# Side-chain replacements in a minibinder against elongation factor 1-alpha

The starting design was an 89-residue minibinder that laid three of its helices against the tr-type G domain of elongation factor 1-alpha from Pyrobaculum calidifontis. None of these binders was made or assayed; structures and binding effects alike were computed.

Target sequence: KPHINLAVVGHVDNGKSTLVGRLLYETGYVDEKAFKEIEEMAKKMGKEDFAFAWILDRFKEERERGVTIEATHVGFETQKLFITIIDLPGHRDFVKNMIVGASQADAALFVISARPGEFETAIGPQGQGREHLFLIRTLGIQQLVVAVNKMDAVNYDQKRYEQVKAEVSKLLKLLGYDPSKIHFVPVSAIKGDNVRTKSPNTPWYQGPTLLEVLDTFQPPPR

Starting binder: SVLDKFTDDQLSRVLADVFLGFVQYAIEVHGFDPDDDSAVDFFFRPSEWDEDDEDFVFNLIRDAARNNGVDLDDDQVQEFLDILIEILQ

Binder helices 1, 2 and 4 converged on the target's Phe134, surrounding it with Phe19, Phe43, Phe44, Leu84, Ile87 and Leu88. Helix 1 also covered target Val95 and Met98 and held target Arg137 through polar contacts. Helix 2 lay against target His91 and Arg92, while helix 4 met target Arg130, Leu171, Leu174 and Leu175.

## Trial 1: Asp50Asn

Binder Asp50 sat in a loop, without lasting contact with the target. Introducing Asp50Asn gave an improvement in predicted binding, and the variant became the baseline. The asparagine did not engage the target either, so the contacts offered no explanation.

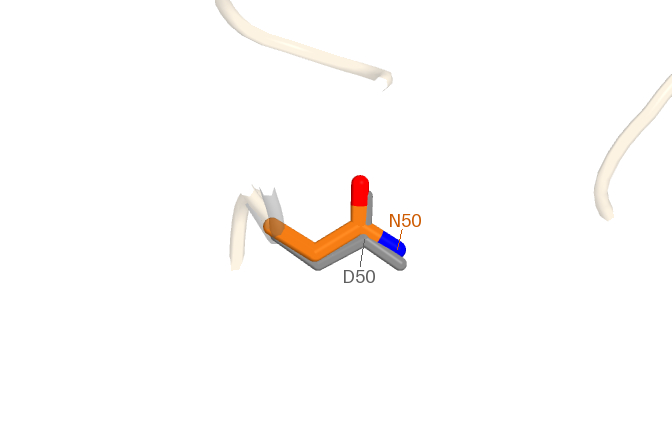
Asp50Asn, with the old side chain gray and the new one orange; target residues, blue in the close-ups, were too distant to draw here. The close-ups each come from a single predicted structure, whose polar contacts are dashed; only those that persist from model to model count as bonds in the text.

## Trial 2: Phe19Gln + Glu86Arg

Binder Phe19, on helix 1, nestled among target Phe94, Val95, Met98 and Phe134. Binder Glu86, on helix 4, touched target Leu174 and made a backbone hydrogen bond to target Arg130. With both replacements, computed binding came out far weaker than for the baseline, and they were dropped.

Arg86 kept the glutamate's contacts, whereas Gln19 traded the hydrophobic cluster for a hydrogen bond to target His91. A polar amide in that greasy patch was the likelier culprit, though neither replacement was tried alone.

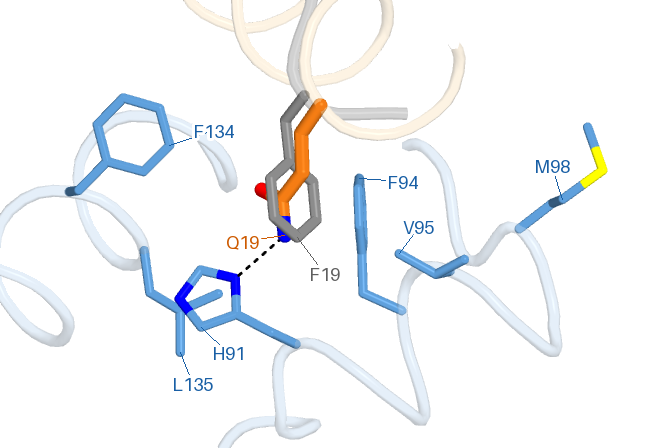
Phe19Gln among target His91, Phe94, Val95, Met98 and Phe134.

## Trial 3: Phe19Ile

Modeled next was isoleucine in place of the same binder ring, within the same hydrophobic cluster. It appeared to impair binding severely, so Phe19 stayed. Ile19 still reached target Phe94 and Phe134 but lost Val95 and Met98. Being hydrophobic was apparently insufficient: a short, branched side chain could not span the patch as the ring did.

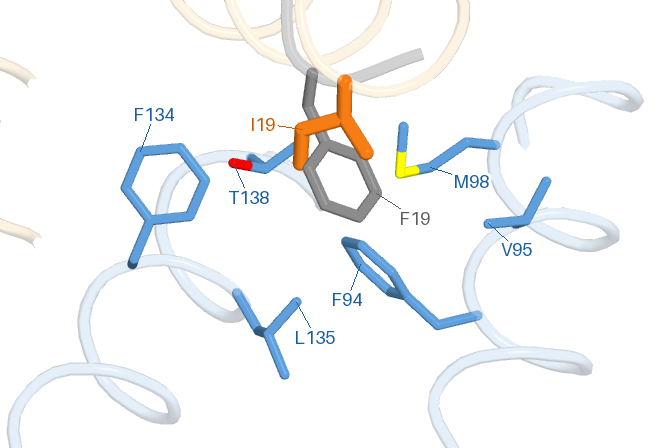
Phe19Ile among target Phe94, Val95, Met98 and Phe134.

## Trial 4: Pro34Glu + Asp35Gln

In the binder loop before helix 2, Pro34 had no consistent partner on the target, and Asp35 only grazed target Arg92. Swapping in glutamate and glutamine left a weaker predicted binder, and the baseline stood.

Glu34 found no partner, and Gln35 remained at the fringe of target Arg92. Losing the proline's stiffness or the acid near that arginine might have mattered, but the contacts did not settle it.

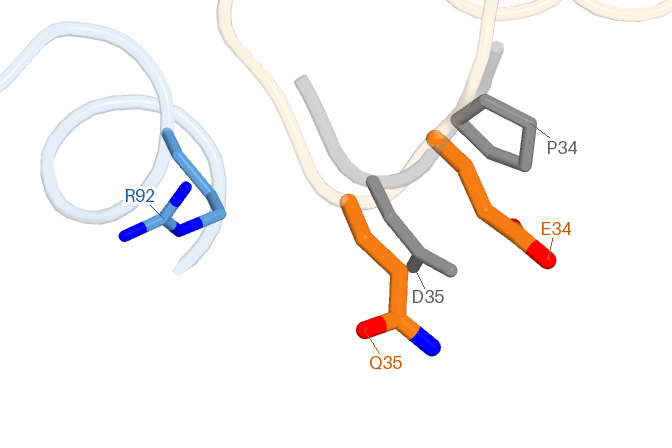
Pro34Glu + Asp35Gln near target Arg92.

## Trial 5: Phe44Leu + Arg45Lys

Binder Phe44, on helix 2, pressed against target Glu131, Phe134 and Leu135, and its loop neighbor Arg45 leaned on target Gln126. Carrying leucine and lysine there, the design was expected to bind far more weakly than the baseline, and it was set aside.

Leu44 retained only target Glu131, Lys45 scarcely reached target Gln126, and binder Leu15 and Phe19 came off target Phe134. Thinner packing around that central ring probably hurt, although the lysine may have contributed.

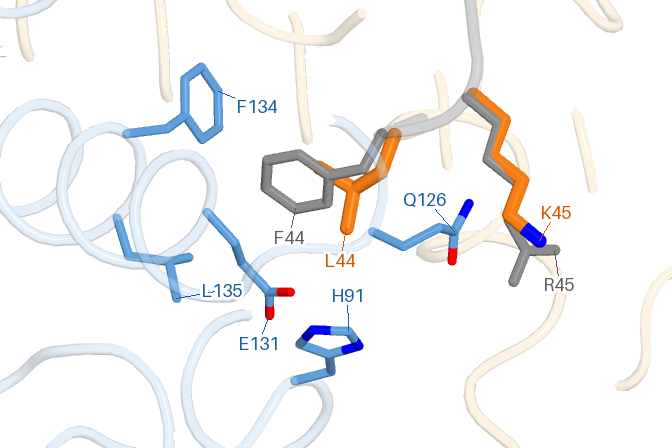
Phe44Leu + Arg45Lys with target Gln126, Glu131, Phe134 and Leu135.

## Trial 6: Asp8Glu

Binder Asp8, on helix 1, formed a salt bridge with target Arg137 and rested against target Gln142. Introducing glutamate brought a decline in predicted binding, so aspartate was kept.

Glu8 preserved both interactions, while binder Leu15 shifted from target Phe134 to Thr138. Accommodating the extra methylene may have nudged the helix, though that is a tentative reading.

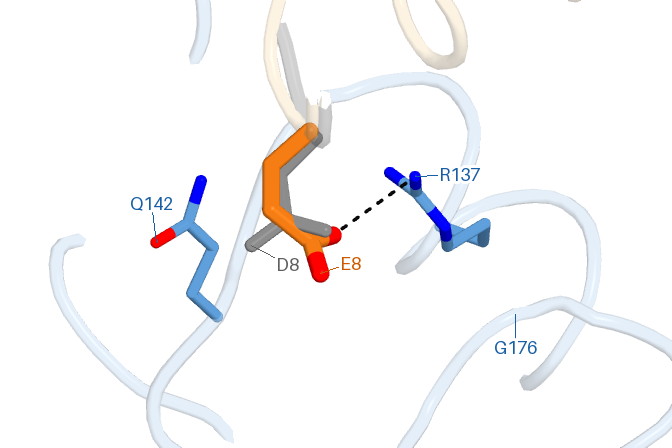
Asp8Glu beside target Arg137 and Gln142.

## Trial 7: Ala16Arg

Farther along binder helix 1, Ala16 just brushed target Met98 and Thr138. With arginine there, modeled binding came out stronger than for the baseline, and Ala16Arg was carried forward alongside Asp50Asn.

Arg16 lay against target Met98 and formed no salt bridge. The benefit therefore plausibly came from its long aliphatic stem, covering a methionine that alanine could hardly reach.

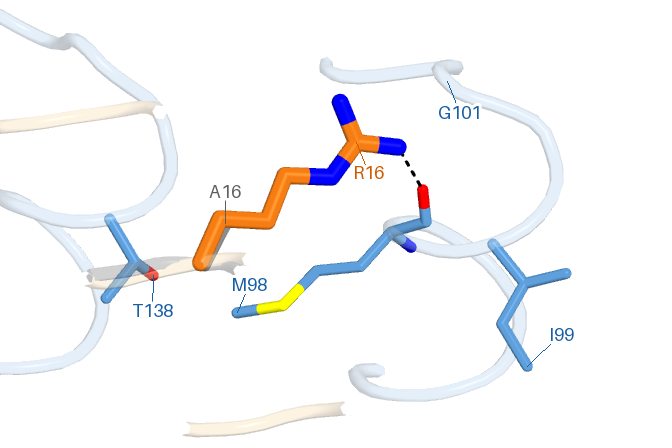
Ala16Arg with target Met98, Ile99 and Thr138.

## Trial 8: Phe19Gly

In the new baseline, binder Phe19 contacted target Val95, Met98, Phe134 and Leu135. Glycine was modeled in its place and appeared to impair binding, so the ring was retained.

Gly19 kept only a glancing contact with target Met98, and binder Leu84 and Ile87 lost target Phe134. Binder Val40 and Phe44 picked up target Phe94, which may be why the penalty was milder than in the earlier trials at this position, although the baseline also differed.

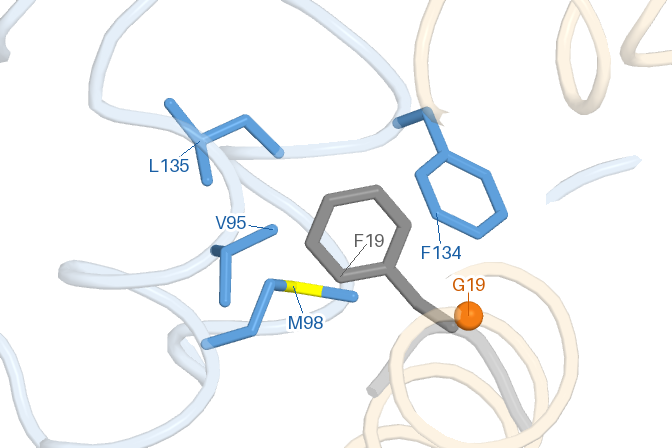
Phe19Gly facing target Val95, Met98, Phe134 and Leu135.

## Trial 9: Asp8Ser + Asp9Glu

Binder Asp8 still paired with target Arg137 and touched target Gln142, while its neighbor Asp9 had no regular contact. Swapping in serine and glutamate left a binder predicted to be about equally good, and the baseline was unchanged.

Ser8 gave up the salt bridge but hydrogen-bonded to target Gln142 and, through the backbone, to target Arg137. Glu9 stayed unengaged. Taken with Asp8Glu, this suggested that a short polar side chain mattered more than charge at position 8.

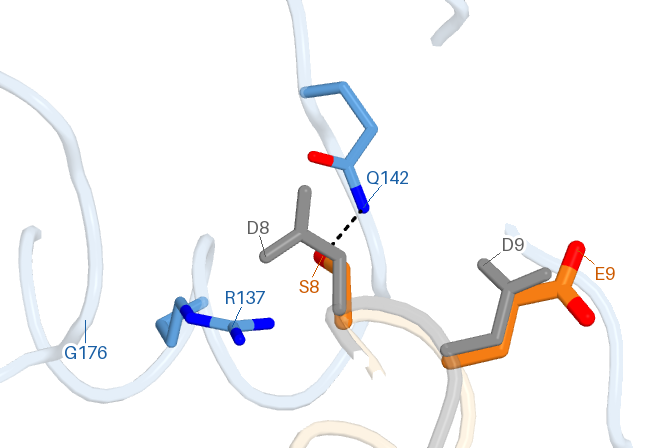
Asp8Ser + Asp9Glu near target Arg137 and Gln142.

## Trial 10: Asp41Tyr

Binder Asp41, on helix 2, hydrogen-bonded to target His91. Carrying tyrosine instead, the design was predicted to bind much like the baseline, and it was not adopted.

Tyr41 rested against the histidine, apparently exchanging a hydrogen bond for packing of similar worth. Elsewhere, binder Arg45 gained a hydrogen bond to target Gln126, and binder Asp8 lost its salt bridge.

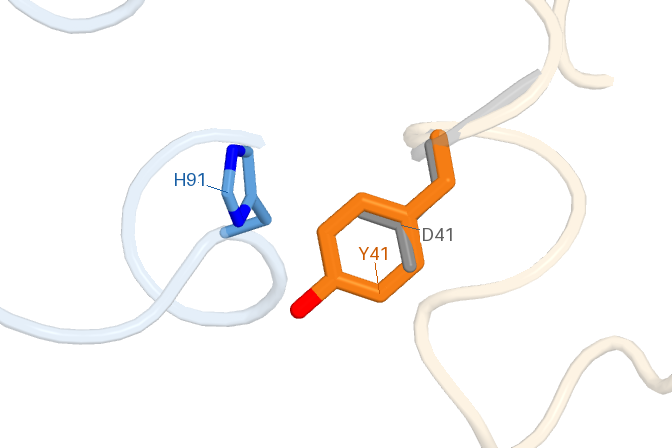
Asp41Tyr beside target His91.

## Trial 11: Ile83Phe

On binder helix 4, Ile83 made only marginal contact with target Leu174. Introducing phenylalanine produced a drop in computed binding, and isoleucine stayed. The larger ring engaged that leucine no better. Contacts shifted along binder helices 1 and 2, but none clearly accounted for the loss.

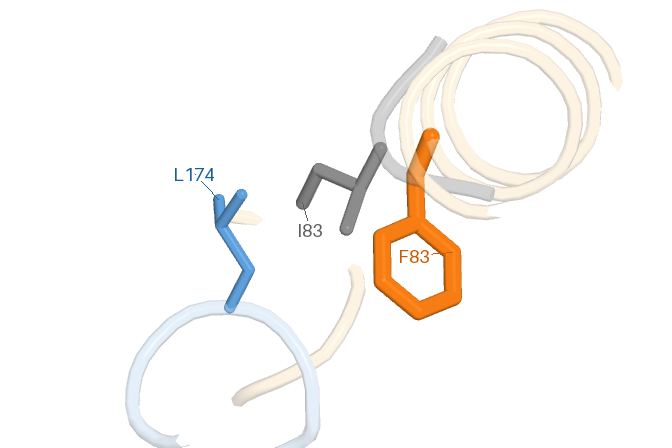
Ile83Phe near target Leu174.

## Trial 12: Leu15Phe + Leu88Phe

Binder Leu15 and Leu88, on helices 1 and 4, both touched target Phe134. With phenylalanine at each, predicted binding came out stronger, and the pair joined the baseline.

Both rings kept target Phe134. Phe15 also reached target Arg137 and Leu175, and Phe88 reached target Arg130, while binder Leu84 and Ile87 relinquished the central ring. Broad aromatic faces pack well against both rings and arginines, which probably helped, but the credit could not be divided between the replacements.

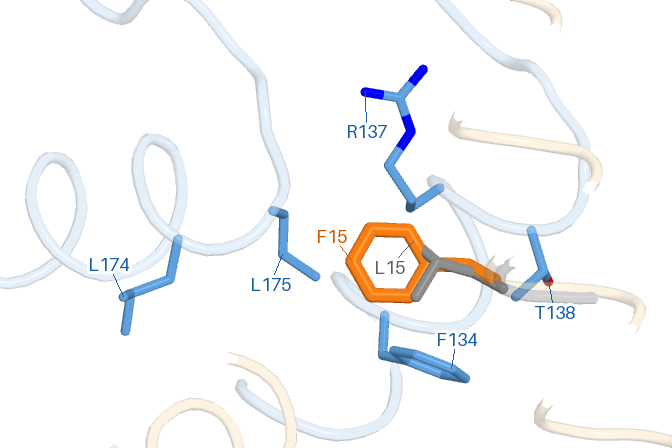
Leu15Phe with target Phe134, Arg137 and Leu175.

## Trial 13: Asp9His + Gln89Met

Binder Asp9 now skimmed target Gln142, and the binder's C-terminal Gln89 skimmed target Pro125 and Arg130. Modeling histidine and methionine there appeared to leave binding essentially unaffected, so neither was kept. His9 made no persistent contact and Met89 remained peripheral, suggesting that both positions lay too far out to matter much.

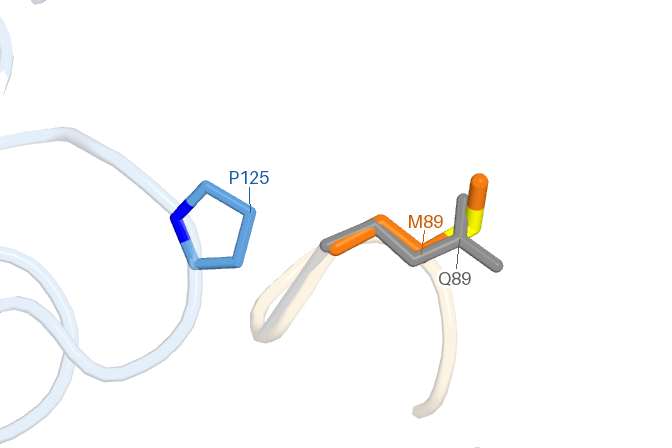
Gln89Met near target Pro125.

## Trial 14: Ile87Phe

Binder Ile87, on helix 4, sat against target Leu171, Leu174 and Leu175, with a backbone hydrogen bond to target Arg130. Swapping in phenylalanine left a comparable binder by prediction, and the baseline held.

Phe87 kept those contacts and added packing against target Arg130 and Phe134, but binder Glu86 lost its backbone hydrogen bond to that arginine. The gain and loss may have canceled.

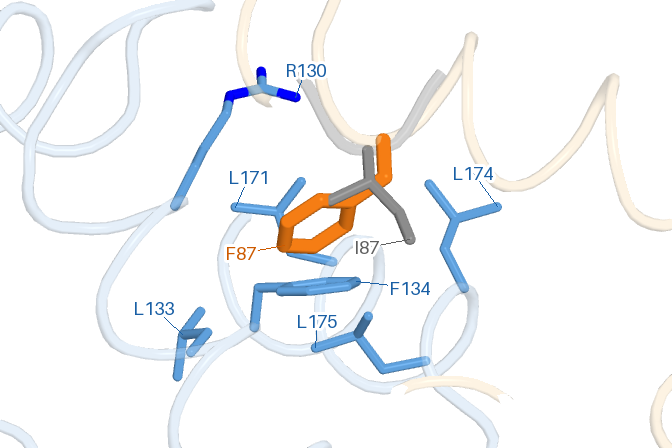
Ile87Phe among target Arg130, Phe134, Leu171, Leu174 and Leu175.

## Trial 15: Phe44Pro + Glu86Asp

Binder Phe44 now contacted target His91, Glu131, Phe134 and Leu135, and binder Glu86 still engaged target Arg130 and Leu174. Carrying proline and aspartate, the design was expected to be a far weaker binder than the baseline, and it was discarded.

Asp86 reproduced the glutamate's contacts. Pro44 kept none of the ring's, and binder Asp35 and Asp37 lost contacts with target Arg92 and His91, respectively. Removing the ring, perhaps with distortion of helix 2, was the likelier cause, though it was not isolated.

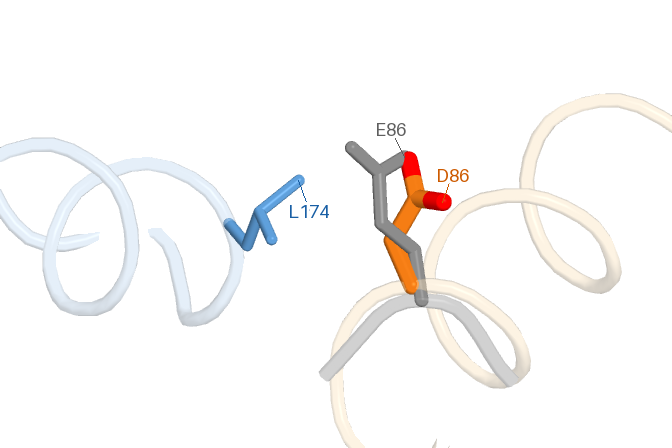
Glu86Asp beside target Leu174.

## The final design and what the target favors

The best design carried Leu15Phe + Ala16Arg + Asp50Asn + Leu88Phe. It was predicted to bind far better than the start, with a confidently modeled interface.

Final binder: SVLDKFTDDQLSRVFRDVFLGFVQYAIEVHGFDPDDDSAVDFFFRPSEWNEDDEDFVFNLIRDAARNNGVDLDDDQVQEFLDILIEIFQ

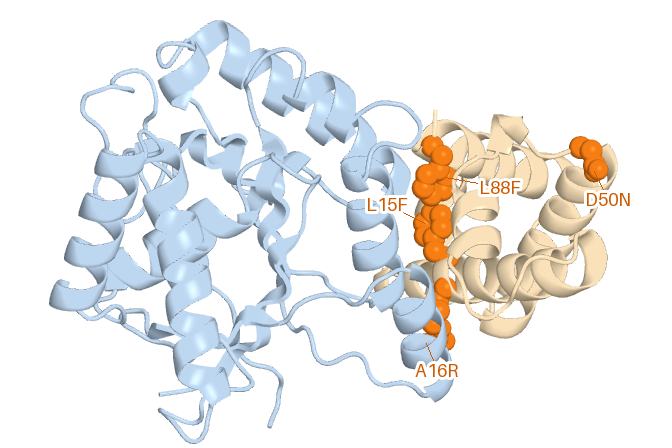
The final complex, with the target pale blue, the binder pale orange and side chains differing from the start as orange spheres.

The predictions favored aromatic side chains enclosing target Phe134. The clearest case was binder Phe19, which bridged to target Val95 and Met98; support for binder Phe15, Phe44 and Phe88 came from paired replacements. Around this core, they favored a long side chain at binder position 16 to cover target Met98, and a short polar one at position 8 beside target Arg137. Asparagine was preferred at binder position 50, for no evident reason.

Binder position 87 accepted isoleucine or phenylalanine against the target's leucines, position 41 accepted aspartate or tyrosine, and positions 9 and 89 seemed tolerant. The predictions argued against smaller or nonaromatic residues at binder position 19 and probably 44, a longer acid at 8, a ring at 83, and the joint replacement of Pro34 and Asp35 tried here.